# Side-chain replacements in a phosphatase-binding minibinder

A leucine sits on a surface helix of the target, its oily side chain directly beside a charged aspartate. The target is a tyrosine specific protein phosphatases domain-containing protein, and the binder is a helical miniprotein of 81 residues. All structures and outcomes here are computed predictions, unsupported by any experiment.

Target sequence: MSVSSHPCWSLPVAQGTLLLTPCPGTQGVALSESLSQLKASGATAVITLMTEAELSHEGLQGFSSAVQAAGLDWFHLPVPDDDLPGADFDLAWHACGAELLQRLQSGDTLALHCKGGSGRTGLVAAKLMLAAGYTAEDAISAIQALRPKAFSHPAQRSYILNSVNS

Starting design: NSKFKMTAAAVRAGMQRLEGYVEEIIRRAGNMSRGELEELIRVARRHFESRLVRARRQGVSPADVRAIRQEFNQFVARLLQ

Co-folded model of the target and the binder:
Amino acid sequence: MSVSSHPCWSLPVAQGTLLLTPCPGTQGVALSESLSQLKASGATAVITLMTEAELSHEGLQGFSSAVQAAGLDWFHLPVPDDDLPGADFDLAWHACGAELLQRLQSGDTLALHCKGGSGRTGLVAAKLMLAAGYTAEDAISAIQALRPKAFSHPAQRSYILNSVNS
Amino acid sequence: NSKFKMTAAAVRAGMQRLEGYVEEIIRRAGNMSRGELEELIRVARRHFESRLVRARRQGVSPADVRAIRQEFNQFVARLLQ
């Protein structure tokens, strides 16, 4: 069997790194191997933006166990597909957003994914960069340089701009 | 190798932020039904327990985790009274 690489894009944030990446196990590399590759790239944690229903639809019911077996911490901040962060994301953010920022400020590398690794992933990457003190313009520009399809919908830009001003 | 360190104090602080947000949701709703309250608590507990899993992996003692969980359970009990 041929071995391929699970794709990721490195985004410096504060003293650390976000690895922007599509869902492990969905890009032609098995789940455990893709997580191993993310860890080899420096990840100490995986941030999952897909809902439980989406993970189940992809056949990834054991996702959290696989992350932990790879020696990675797991954070689940679900954002509905084709939508902005809602109530479930807001609860998760209040539960762990400060921890995520502190990990980045400590120099850690965190893998951040949705299904495709650009839309919801870009949105939450920007939210973390705002928390780290970046301007919305700089955050969006840096993310689009790595993932050109990020912020394709005007509502996504508005969400980030309102996060700074509200 | 993670350079981040998690302490029992940091876990409690995170729990308190989550608890405060839960109380704000309840306050803004005005007269949340019992079923709505139980669902809010269920989701909040899922995120809280996830943090405890990470805490144990980062070396927070089982005794501290049990104490912090009991504190969260007391919060939940107060909400359901």

The binder's N-terminal loop lies against target Glu99, Gln102, Arg103 and Asp108. Its first two helices meet around that leucine, target Leu91, and helix 2 continues to the target strand carrying Asp73, Trp74 and Phe75. Each design is made from, and compared with, the reference: the best design so far, initially the starting one. Replacements are always in the binder.

## Design 1: Lys3 to His, Tyr21 to Asp

Problem: What happens with histidine at loop position 3 and aspartate at helix 1 position 21?

Solution: The modelled interface deteriorates sharply, and the reference stays. Tyr21 lies against target Asp90, Leu91 and His94, whereas Asp21 reaches only His94. Binder Leu18 and Leu40 also lose packing, and position 3 loses its backbone hydrogen bond to target Asp108. A carboxylate near target Asp90 is plausibly repelled, though either replacement could contribute.

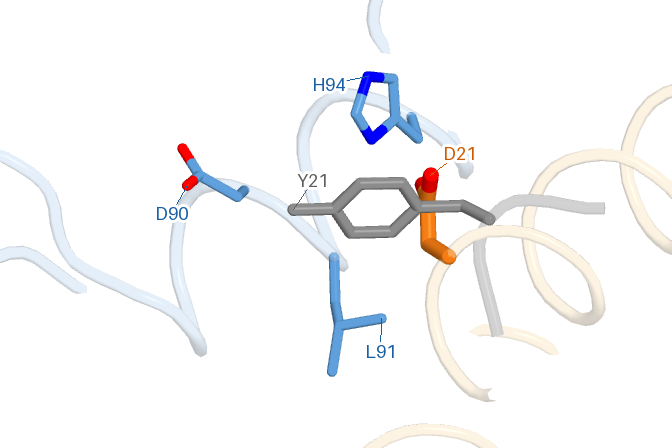
Tyr21 to Asp beside target Asp90, Leu91 and His94, with the old side chain gray, the new one orange and target residues blue. Throughout, dashed lines are the polar contacts of just the one model drawn; a bond that most other predictions lack is treated as absent in the text.

## Design 2: Val22 to Glu, Arg54 to Gln

Problem: How do Glu22 in helix 1 and Gln54 in helix 2 fare together?

Solution: They bring a large predicted loss and are dropped. Gln54 keeps the hydrogen bond to the target's Trp74 backbone but lacks arginine's packing on Phe75 and salt bridge to Glu99. Glu22 makes no lasting contact. Losing the long, positive side chain is a likely cause, although it is not isolated.

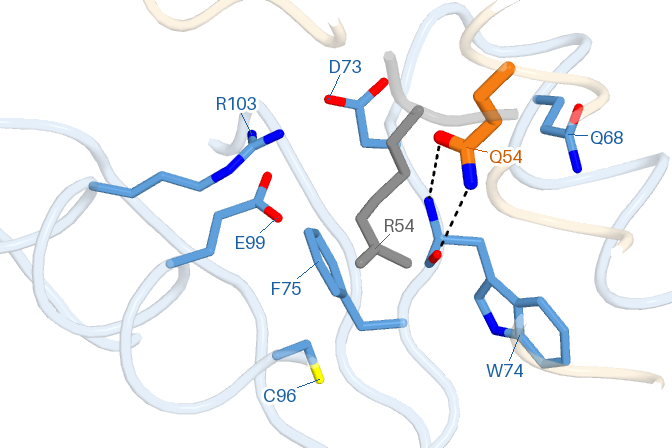
Arg54 to Gln near target Asp73, Trp74, Phe75 and Glu99.

## Design 3: Phe4 to Leu, Arg57 to Tyr

Problem: What follows from Leu4 in the loop and Tyr57 in helix 2?

Solution: The design ranks about the same, so neither is kept. Leu4 still rests on target Gln102 and Arg103 but misses Glu99. Tyr57 gives up arginine's contacts, including a salt bridge to target Asp73. New hydrogen bonds elsewhere, such as binder Tyr21 to target Asp90, may compensate.

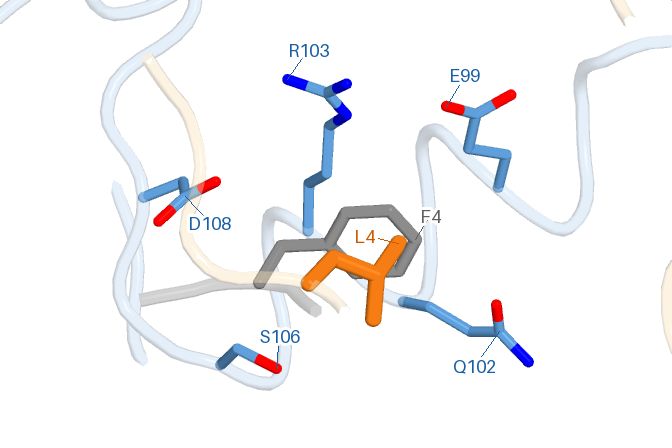
Phe4 to Leu beside target Glu99, Gln102 and Arg103.

## Design 4: Ala10 to Met, Gln58 to Arg

Problem: What do longer side chains at 10 in helix 1 and 58 in helix 2 do?

Solution: The modelled interface improves, and this becomes the reference. Arg58 turns a hydrogen bond with target Asp73 into a salt bridge, despite the positive target Arg103 nearby. Met10 grazes target Gln102, where alanine has no regular contact. Either replacement may supply the gain.

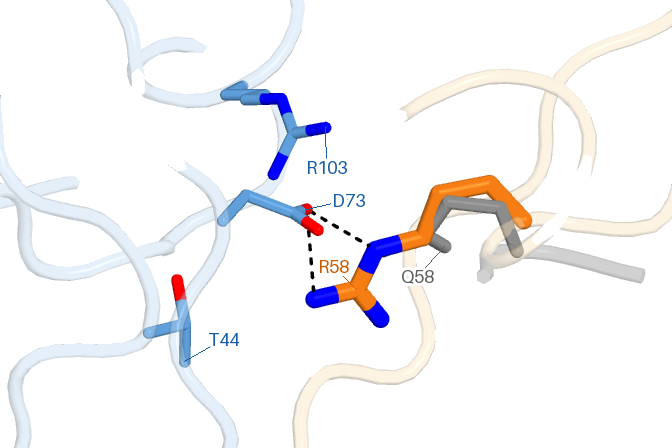
Gln58 to Arg near target Thr44, Asp73 and Arg103.

## Design 5: His47 to Met

Problem: How does methionine compare with histidine at 47, midway along helix 2?

Solution: Predicted affinity decreases greatly, so His47 stays. In the reference it hydrogen-bonds to target Asp88 and nestles against Leu91 and Ala92; methionine retains only the Ala92 contact. The site appears to suit a compact ring that offers both packing and a polar nitrogen.

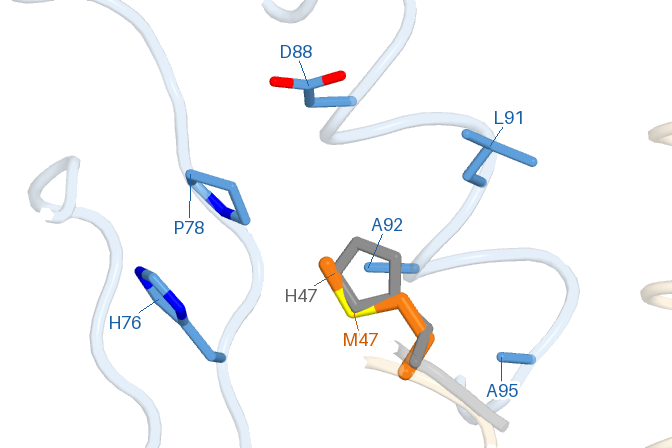
His47 to Met among target Asp88, Leu91, Ala92 and Ala95.

## Design 6: Leu40 to Gly, Ala44 to Asn

Problem: What if helix 2 carries glycine at 40 and asparagine at 44?

Solution: The design ranks far worse and is set aside. Gly40 loses leucine's contact with target Leu91, which polar Asn44 now presses against. Hydrogen bonds to target Asp88 and Asp90 also vanish. Poorer hydrophobic cover and a helix loosened by glycine are both reasonable explanations.

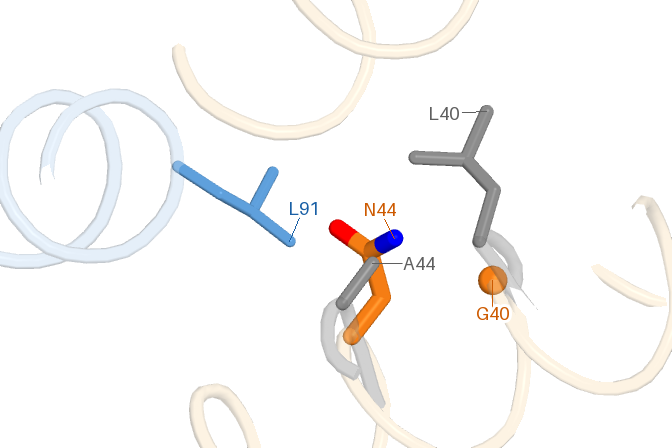
Ala44 to Asn and Leu40 to Gly around target Leu91.

## Design 7: Val65 to Ile

Problem: Does isoleucine at 65 in helix 3 make a difference?

Solution: Predicted affinity is essentially unchanged, and Val65 remains. Neither side chain holds a contact with the target, so this conservative replacement probably has little to act on.

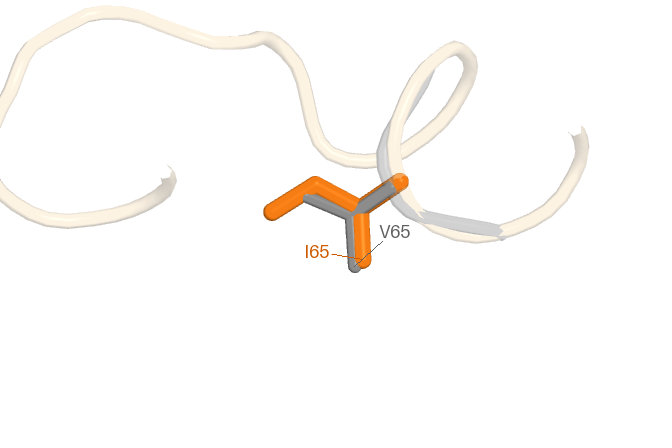
Val65 to Ile, with no target residue close enough to draw.

## Design 8: Tyr21 to Ala

Problem: What comes of trimming Tyr21 in helix 1 to alanine?

Solution: The modelled interface holds level, and the reference stands. Ala21 touches target His94 but leaves Asp90 and Leu91, while binder Arg17 gains contacts with target His94. The ring thus seems dispensable, suggesting that design 1 suffers from the aspartate or from His3.

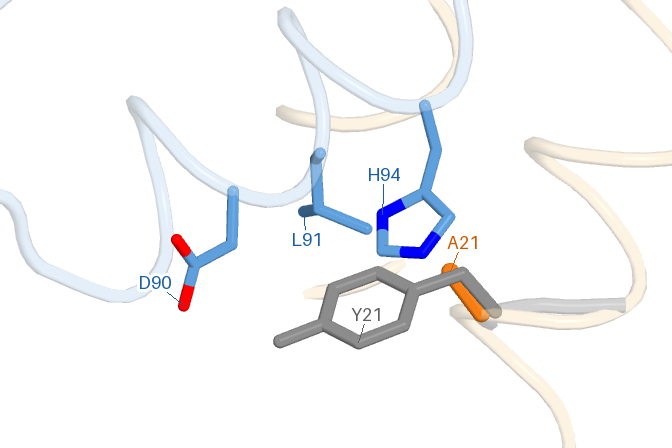
Tyr21 to Ala beside target Asp90, Leu91 and His94.

## Design 9: Met6 to Phe, Arg54 to Lys

Problem: How does the binder respond to Phe6 in the loop and Lys54 in helix 2?

Solution: The pair is expected to reduce affinity and is not kept. Phe6 lies on target Glu99 as methionine does. Lys54 preserves the strand contacts but, although positive, forms no salt bridge with target Glu99. Gln54 also lacks this bridge, hinting that arginine's reach matters, though both come with a second replacement.

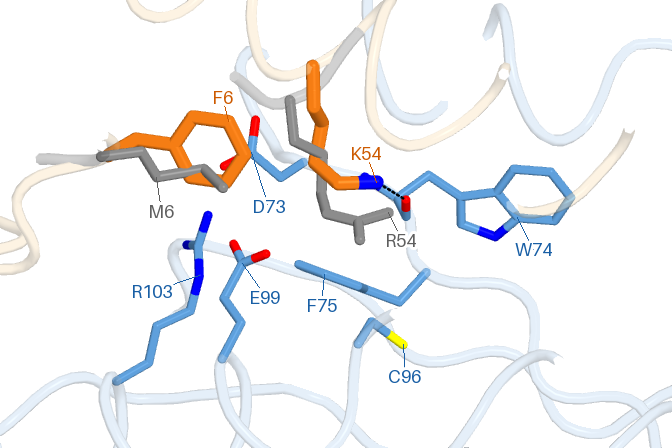
Arg54 to Lys and Met6 to Phe near target Asp73, Phe75 and Glu99.

## Design 10: Arg51 to Leu

Problem: What is the effect of exchanging charged Arg51 in helix 2 for leucine?

Solution: Predicted affinity increases, and Leu51 joins the reference. Arginine's salt bridge to target Glu99 and hydrogen bond to the Ala95 backbone disappear, and leucine only brushes those residues. Meanwhile, binder Arg17 and His47 gain hydrogen bonds to the backbones of target His94 and Asp88, respectively. Leucine's own contacts do not explain the gain; perhaps it lets the helices settle better.

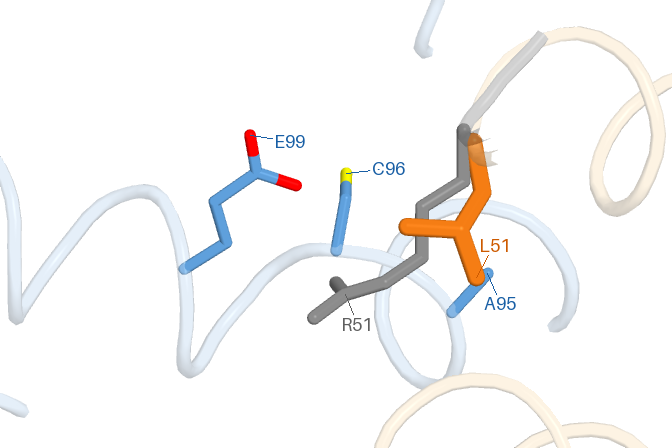
Arg51 to Leu beside target Ala95, Cys96 and Glu99.

## Design 11: Arg17 to Gln

Problem: How does neutral glutamine fare at 17 in helix 1?

Solution: It ranks alongside the reference, which keeps Arg17. Glutamine still leans on target His94 but loses the hydrogen bond to its backbone. That bond alone is therefore unlikely to explain the previous gain.

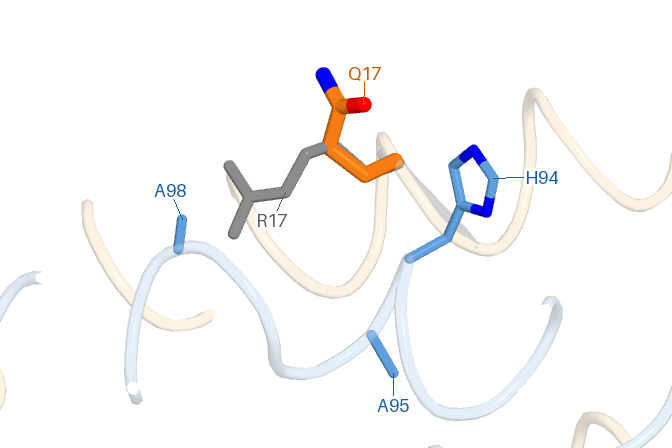
Arg17 to Gln near target His94, Ala95 and Ala98.

## Design 12: Glu38 to Arg, Val53 to Asn

Problem: What do a charge reversal at 38 and asparagine at 53 do in helix 2?

Solution: There is no clear predicted gain or loss, and neither is adopted. Position 38 has no stable target contact with either charge, and position 53 merely skims target Gln68 before and after.

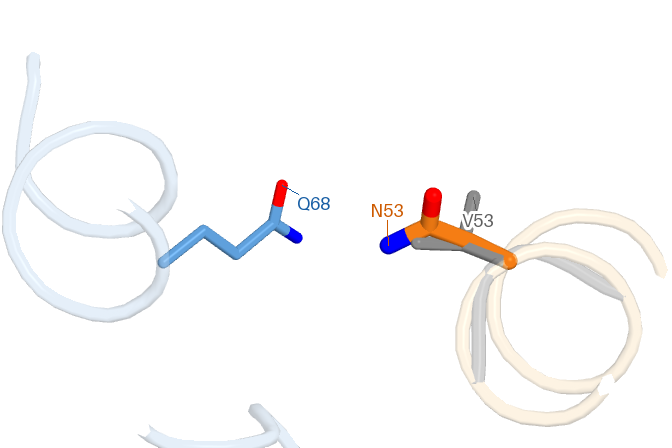
Val53 to Asn beside target Gln68.

## Design 13: Arg57 to Lys

Problem: How does lysine compare with arginine at 57, late in helix 2?

Solution: The two rank about equally, and arginine stays. Arg57 hydrogen-bonds to the target's Leu72 backbone and pairs with Asp73, while lysine makes only glancing contact. These bonds apparently add little, possibly because water competes for them.

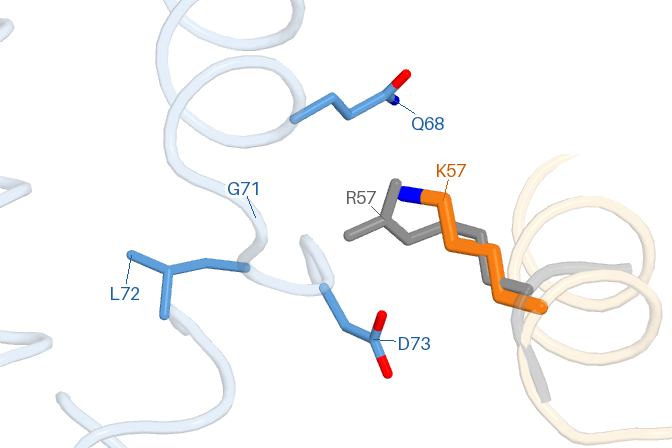
Arg57 to Lys near target Gln68, Leu72 and Asp73.

## Design 14: Ser50 to Asp, Arg58 to Gln

Problem: What if helix 2 takes aspartate at 50 and returns to glutamine at 58?

Solution: Predicted affinity hardly moves, leaving the reference in place. Asp50, like serine, is only faintly in touch with target Trp74, and also grazes His76. Gln58 trades the salt bridge with target Asp73 for a hydrogen bond. This cautions against crediting Arg58 alone for design 4.

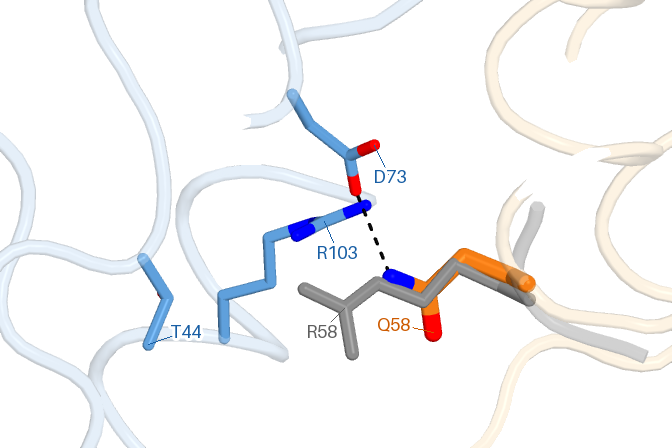
Arg58 to Gln near target Thr44, Asp73 and Arg103.

## Design 15: Arg57 to Ser

Problem: What does a small, polar serine do at 57?

Solution: The modelled interface is about as good, and Arg57 is retained. Serine hydrogen-bonds to target Asp73, replacing the salt bridge, and loses the bond to target Leu72. Positive charge seems optional here.

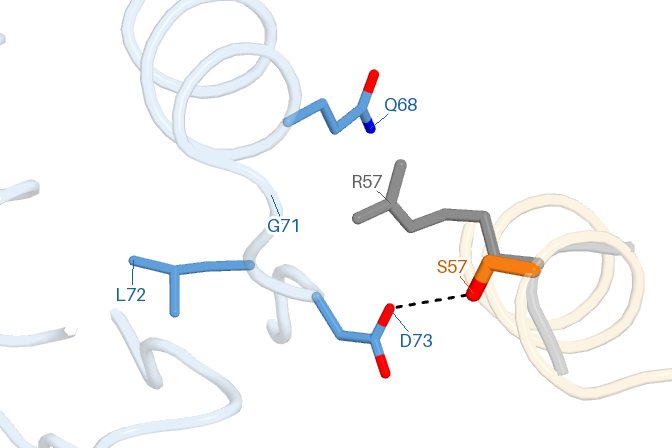
Arg57 to Ser beside target Gly71, Leu72 and Asp73.

## Design 16: Ser2 to Ala, Arg57 to Leu

Problem: What happens when loop position 2 and helix position 57 both turn nonpolar?

Solution: No real change in affinity is expected, and the reference carries on. Ala2 stays against target Thr44 without serine's hydrogen bond to Asp108, and Leu57 scarcely reaches target Asp73. Binder Phe4 also leaves target Glu99. None of the lost contacts looks essential.

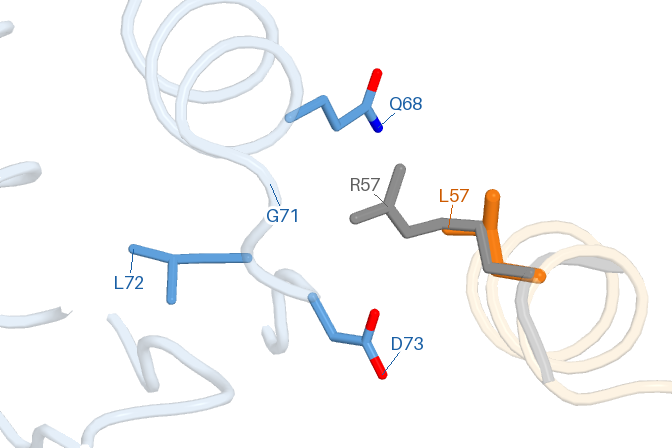
Arg57 to Leu near target Gln68, Leu72 and Asp73.

## Design 17: Ala44 to Ser

Problem: Does adding a hydroxyl at 44 in helix 2 matter?

Solution: The ranking is much the same, so Ala44 remains. Both residues sit at the fringe of target Leu91. A small polar group is tolerated, which leaves open whether the larger Asn44 contributes to the loss in design 6.

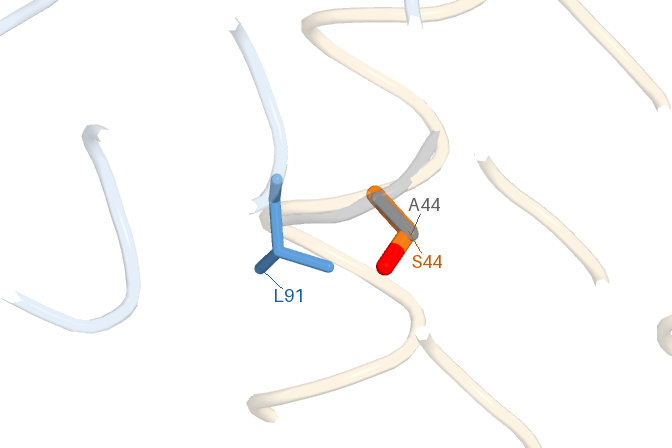
Ala44 to Ser beside target Leu91.

## Design 18: Tyr21 to Thr, Ile25 to Met

Problem: How do Thr21 and Met25 perform together in helix 1?

Solution: Predicted affinity stays about level, and neither is carried forward. Thr21 loses target Asp90 but keeps Leu91 and His94. Met25 preserves isoleucine's contact with target Leu91 and adds Ala87. The leucine remains covered, which may be enough.

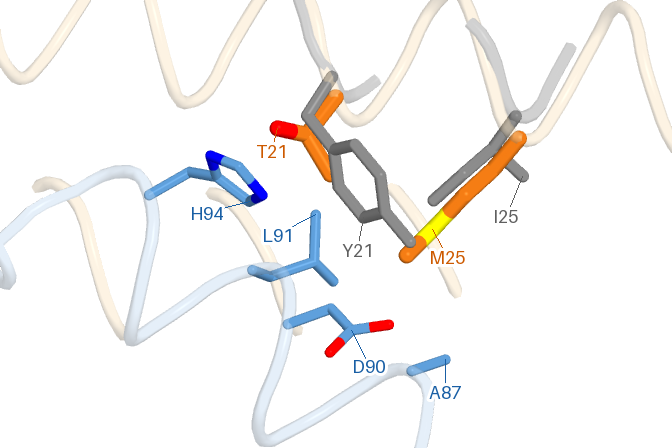
Tyr21 to Thr and Ile25 to Met near target Ala87, Asp90, Leu91 and His94.

## The final design

Design 10 is the best overall. It carries Ala10 to Met, Arg51 to Leu and Gln58 to Arg, ranks far better than the start, and has a confidently predicted interface.

Final sequence: NSKFKMTAAMVRAGMQRLEGYVEEIIRRAGNMSRGELEELIRVARRHFESLLVRARRRGVSPADVRAIRQEFNQFVARLLQ

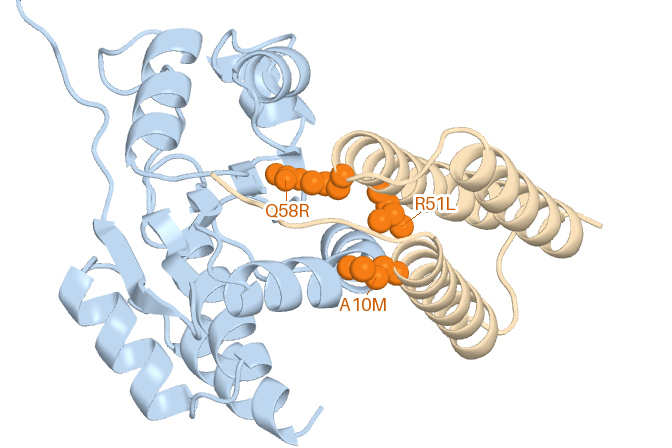
The whole final complex, with the target pale blue, the binder pale orange and side chains that differ from the start as orange spheres.

## What this target wants from a binder

The predictions favor hydrophobic cover around target Leu91, supplied by binder Leu18, Ile25, Leu40 and Val43, together with His47, which also hydrogen-bonds to target Asp88. His47 has the clearest individual support. They also favor leucine over arginine at 51 and, less certainly, arginine at 54, spanning target Phe75 and Glu99. Met10 and Arg58 are favored as a pair, with their separate shares unresolved.

Binder position 57 accepts varied side chains, 44 accepts alanine or serine, and 21 tolerates small neutral ones. The models disfavor methionine at 47 and, on evidence from paired replacements only, aspartate at 21, glycine at 40 with asparagine at 44, and glutamine or lysine at 54. A salt bridge is not valuable by default: losing one accompanies a predicted loss at 54, no change at 57 and a predicted gain at 51.